# Side-chain substitutions in a minibinder against an AMP-dependent synthetase/ligase domain

The target is an AMP-dependent synthetase/ligase domain-containing protein from Pseudomonadota, and the binder is a 73-residue minibinder.

Target sequence: MIVATHNPYEMGLDRNEANFVPLTPLTFIERAASVYPRHTAVVHGSVRRDWAETYARCRRLASALRQRGIGLGDTVAAMLPNIPEMFELHFGVPMTGAVLNTLNIRLDPETIAFMLEHGEAKILFTDREFSETISKALRLIQSEKRPLVIDVDDPQFAGGENLGYWFSLIILQSVDN

Starting design: SRNFKIAYQDKGDGKAFYITYEMLEELWNAKSKEEAEKIVEKIVKEAEEKGFPNSADNIATFLKILVPMLFGS

The binder's first strand pairs with the target strand around Leu100 and Thr102, with backbone hydrogen bonds extending to target Asn104. Binder helix 1 lies against target Leu23, Pro25 and Phe28, while helix 3 covers a largely aromatic surface formed by target Phe28, Trp51, Phe87, His90 and Phe91.

All structures and binding effects here are computed from modelled interfaces, not measured. Each step makes one substitution in the template, meaning the best design so far.

## Leu70Ala

The predicted change in binding for Leu70Ala is a decrease. In helix 3, Leu70 rests against target Phe28 and makes a backbone hydrogen bond to target Arg31. Alanine keeps no steady contact, probably because a methyl group cannot reach the aromatic ring. Leucine stays.

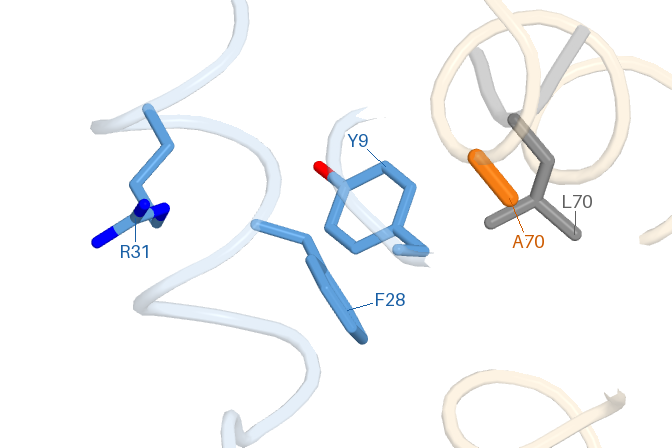
Leu70Ala near target Phe28 and Arg31, with the old side chain gray, the new one orange and target residues blue. These views use one predicted model apiece and draw its polar contacts as dashes; the text goes by what most predictions agree on, which may be fewer bonds.

## Gln9Pro

If Gln9Pro goes ahead, the template is expected to be by far the better binder. Binder Gln9, in the first strand, forms backbone hydrogen bonds with target Thr102 and Asn104. The variant has no reliable modelled pose. Proline lacks a backbone NH and restricts the chain's geometry, so it plausibly disrupts the strand pairing. It is dropped.

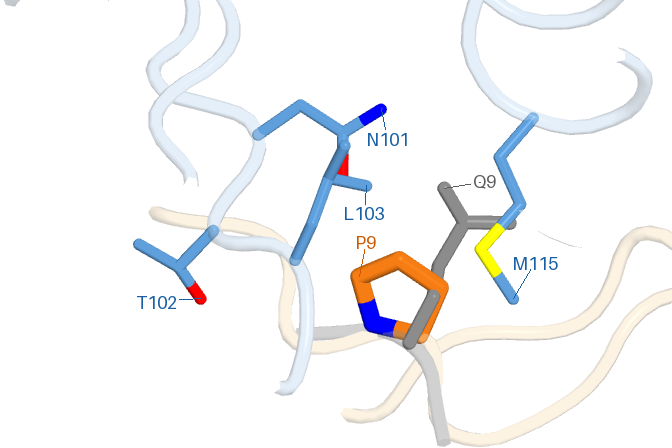
Gln9Pro with target Asn101, Thr102, Leu103 and Met115.

## Gln9Leu

After Gln9Leu, the predicted affinity is higher. Glutamine hydrogen-bonds to target Asn101 and touches target Met115. Leucine gives up that hydrogen bond but lies against both residues and, unlike proline, preserves the backbone pairing. A nonpolar side chain beside the methionine seems to be worth more than the polar contact. Leu9 joins the template.

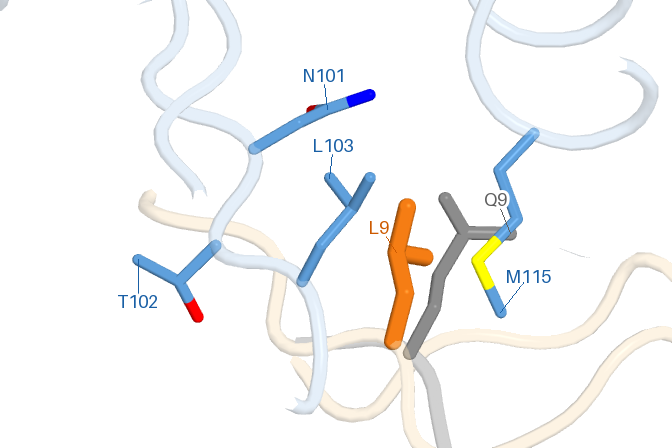
Gln9Leu with target Asn101, Thr102, Leu103 and Met115.

## Phe71Gln

In the Phe71Gln variant, the modelled association with the target is far weaker than in the template, and no dependable pose emerges. Phe71, in helix 3, only grazes target Tyr36, so its contacts do not explain the loss. The ring may help hold the binder's own fold together. Phenylalanine is retained.

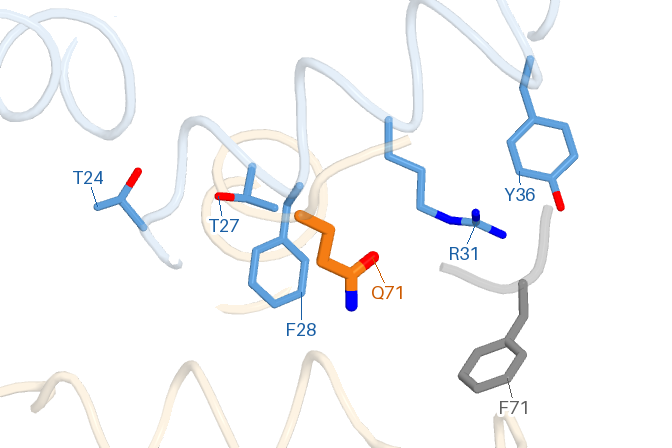
Phe71Gln laid onto the earlier design's pose, with target Phe28, Arg31 and Tyr36 among the residues drawn.

## Leu70Phe

Relative to the template, Leu70Phe is predicted to bind far worse. Leucine's contacts with target Phe28 and Arg31 give way to an uncertain pose. Taken with the alanine result, this suggests a site that selects for size and shape, with a methyl too small and a rigid ring too bulky. Leu70 remains.

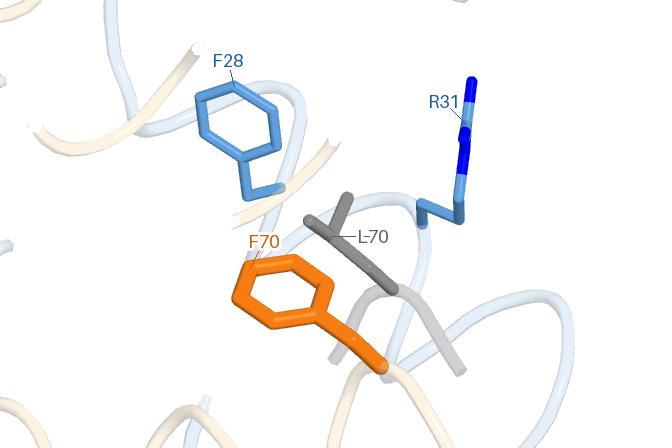
Leu70Phe beside target Phe28 and Arg31.

## Asn58Gln

For Asn58Gln, the computed change in binding is an increase. Asn58, in helix 3, has no consistent target contact, whereas glutamine, one methylene longer, hydrogen-bonds to the backbone of target Leu80.

Elsewhere, binder Asp57 gains a hydrogen bond to target Asn82 and binder Lys5 pairs with the backbone of target Leu100, although binder Ala7 loses some contact. The added reach probably anchors this part of the helix. Gln58 is carried forward.

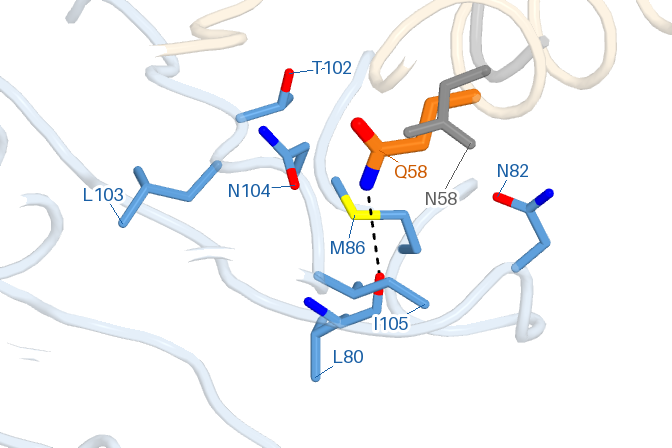
Asn58Gln with target Leu80, Asn82, Met86 and nearby residues.

## Tyr8Leu

With Tyr8Leu in place, the template is predicted to remain much the better binder. Tyr8, in the first strand, hydrogen-bonds to target His90 and leans on target Thr102. Leucine cannot make that side-chain bond and only brushes target Met1 and Ile2 in a shifted pose.

Helix 3 picks up some contacts, but binder Lys5 and Ile6 lose others. The tyrosine appears to help position the strand, and it stays.

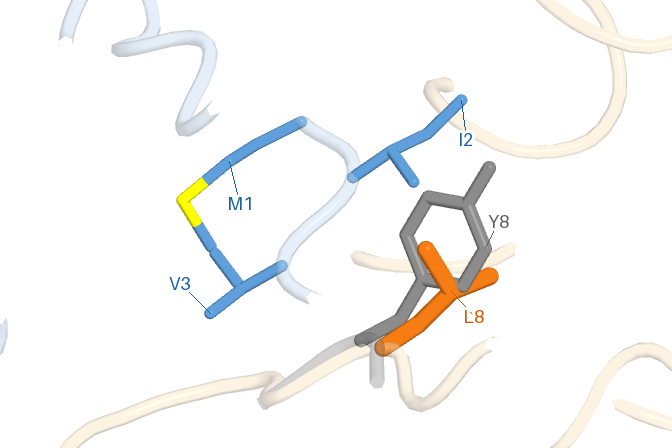
Tyr8Leu with target Met1, Ile2 and Val3, the old binder laid onto the new pose.

## Ala7Leu

After Ala7Leu, the modelled affinity is lower. Ala7 pairs with target Leu100 and Thr102 through its backbone. Leucine keeps that pairing and adds contact with target Val99, so the contacts alone do not account for the decline. The extra bulk may fit awkwardly along the paired strands. Alanine is kept.

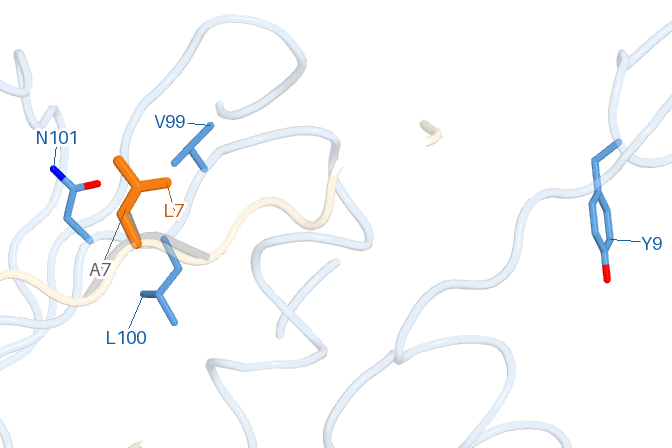
Ala7Leu with target Tyr9, Val99, Leu100 and Asn101.

## Ile6Gln

The Ile6Gln variant is predicted to hold the target far more weakly than the template does. Ile6, in the first strand, nestles against target His90 and Leu100, while glutamine touches only His90. The pose shifts, and binder Lys5 and Asp10 lose backbone hydrogen bonds at either end of the strand. A flexible, polar side chain is probably a poor filler for this space, and it is not adopted.

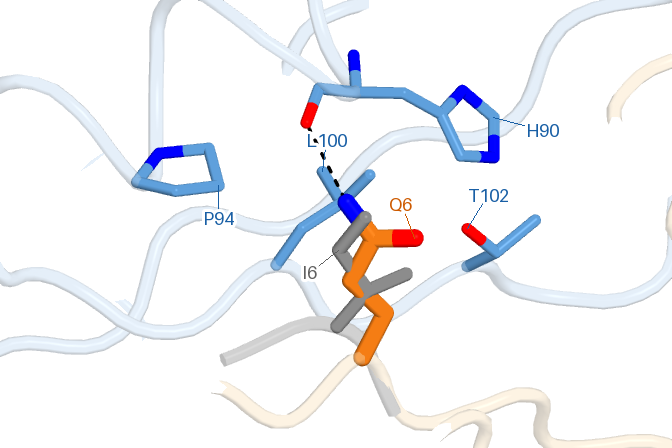
Ile6Gln with target His90, Pro94, Leu100 and Thr102.

## Ile6Thr

Compared with the template, Ile6Thr is expected to bind far worse. Threonine shares isoleucine's branching but is shorter and polar. It reaches target Leu100 and misses His90, and binder Met69 also loses contacts. Glutamine and threonine each keep a different part of isoleucine's footprint, which suggests that the site needs a nonpolar group spanning both residues. Ile6 stays.

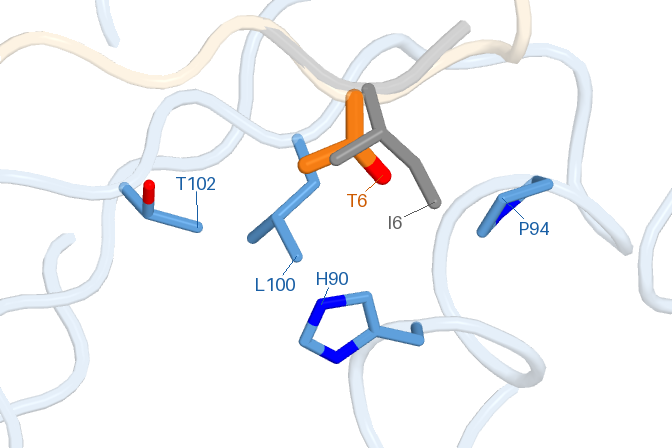
Ile6Thr with target His90, Pro94, Leu100 and Thr102.

## Pro68Ser

The predicted effect of Pro68Ser on binding is an increase. Pro68, in helix 3, skims target Tyr36 and Trp51, and serine skims only Trp51, so direct contact offers little explanation.

Serine does restore a backbone NH, which may let the helix settle differently. Consistent with that, binder Gln58 gains a hydrogen bond to target Asn82 and contact with target Met86, though binder Thr61, Ile65 and Met69 each give up some contact. Ser68 enters the template.

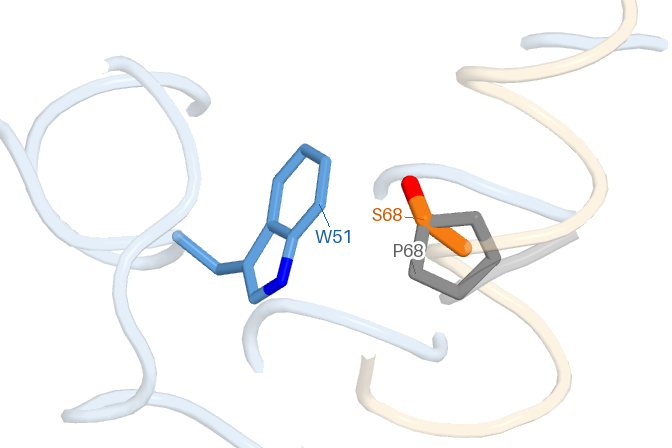
Pro68Ser beside target Trp51.

## Met69Asn

If Met69Asn is made, the template is predicted to be the stronger binder by a wide margin. From helix 3, Met69 reaches among target Phe28, Ile29, Ala32, Trp51 and Phe91, and its backbone hydrogen-bonds to target Arg31. Asparagine keeps only Trp51, and the pose moves. A short amide seems unable to replace a long, flexible side chain in this hydrophobic pocket. Methionine is retained.

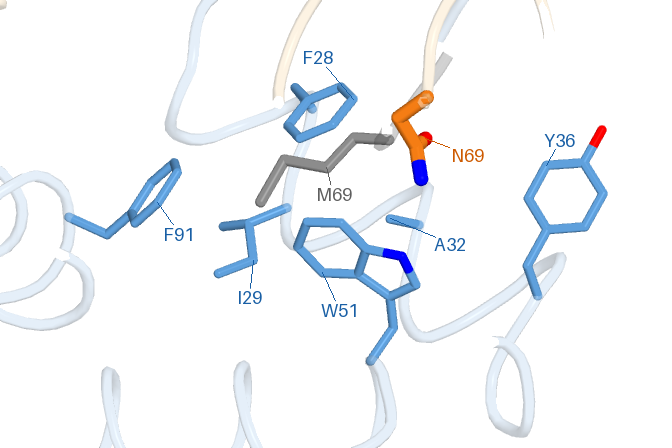
Met69Asn with target Phe28, Ile29, Ala32, Trp51 and Phe91 among the residues drawn.

## Asn3Arg

After Asn3Arg, the computed affinity is about the same. Neither side chain makes steady target contact from this N-terminal loop, which fits the result. Some helix 3 contacts rearrange, with no evident net effect. The template keeps Asn3.

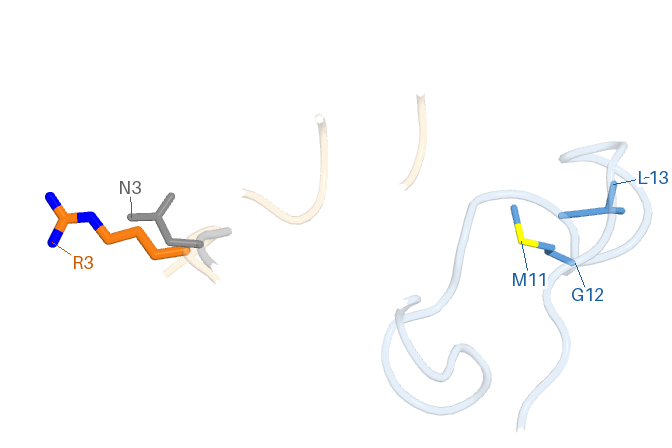
Asn3Arg with target Met11, Gly12 and Leu13.

## Asn54Asp

In the Asn54Asp variant, the predicted interaction is about as strong as in the template. Both residues touch target Asn104 from helix 3, and aspartate adds a salt bridge to target Arg106. The cost of stripping water from the charges may cancel that gain. Asn54 stays.

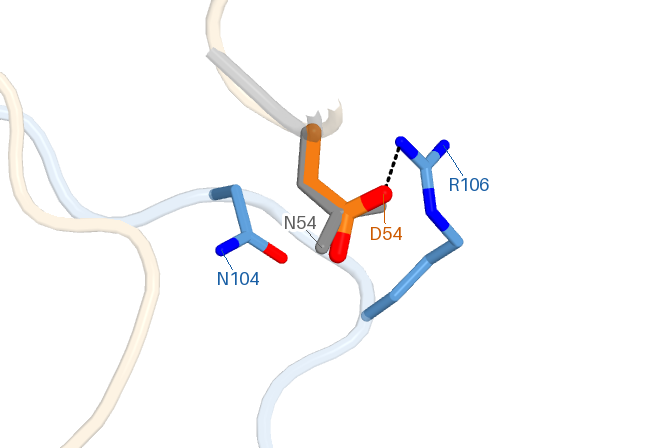
Asn54Asp with target Asn104 and Arg106.

## Asp13Arg

Relative to the template, Asp13Arg is predicted to bind about equally well. Asp13, in a binder loop, has only glancing contact with target Phe114. Arginine lies against Phe114 and Thr111 and hydrogen-bonds to the threonine. These contacts may be too exposed to add much, and the template is unchanged.

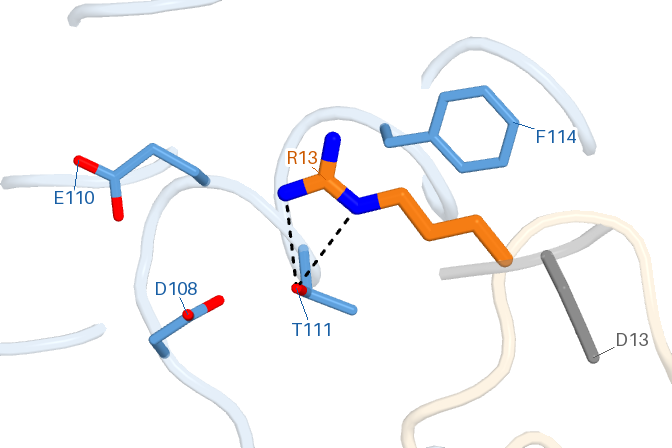
Asp13Arg with target Asp108, Glu110, Thr111 and Phe114.

## Asp13Lys

For Asp13Lys, the modelled change in binding is essentially nil. Lysine lies more fully against target Phe114 than aspartate does. As with arginine, the backbone hydrogen bond to target Asn104 passes from binder Asp10 to Leu9. The position appears to tolerate either charge, and Asp13 remains.

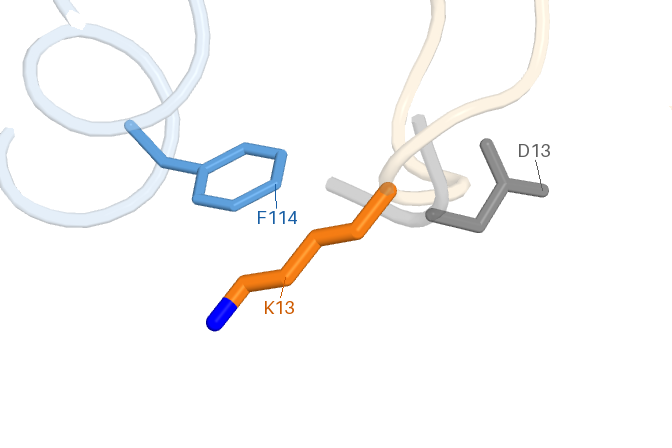
Asp13Lys beside target Phe114.

## What this target wants from a binder

The best design combines Gln9Leu, Asn58Gln and Pro68Ser. It is predicted to bind far better than the starting design, with a confidently modelled interface.

Final design: SRNFKIAYLDKGDGKAFYITYEMLEELWNAKSKEEAEKIVEKIVKEAEEKGFPNSADQIATFLKILVSMLFGS

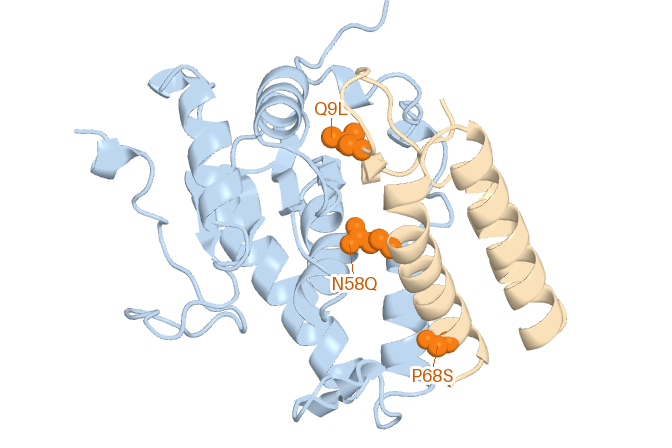
The whole final complex, with the target pale blue, the binder pale orange and side chains that differ from the start as orange spheres.

The predictions favor a binder strand whose backbone pairs with target Leu100 and Thr102. Along it, they prefer isoleucine at position 6 against target His90 and Leu100, a small residue at 7, tyrosine at 8 to hydrogen-bond with target His90, and leucine at 9 beside target Met115.

In helix 3, they favor glutamine at 58 to reach target Leu80 and Asn82, serine over proline at 68, methionine at 69 in the hydrophobic pocket, and leucine at 70 against target Phe28. Phe71 is worth keeping despite its slight contact. Binder Phe62, Leu66 and Trp28 also cover the target's aromatic surface, though they are untested here.

The models argue against proline in the paired strand, polar replacements at 6, 69 or 71, leucine at 7 or 8, and a smaller or bulkier residue at 70. The charged substitutions at 3, 13 and 54 bring no predicted gain, even where they add a hydrogen bond or salt bridge.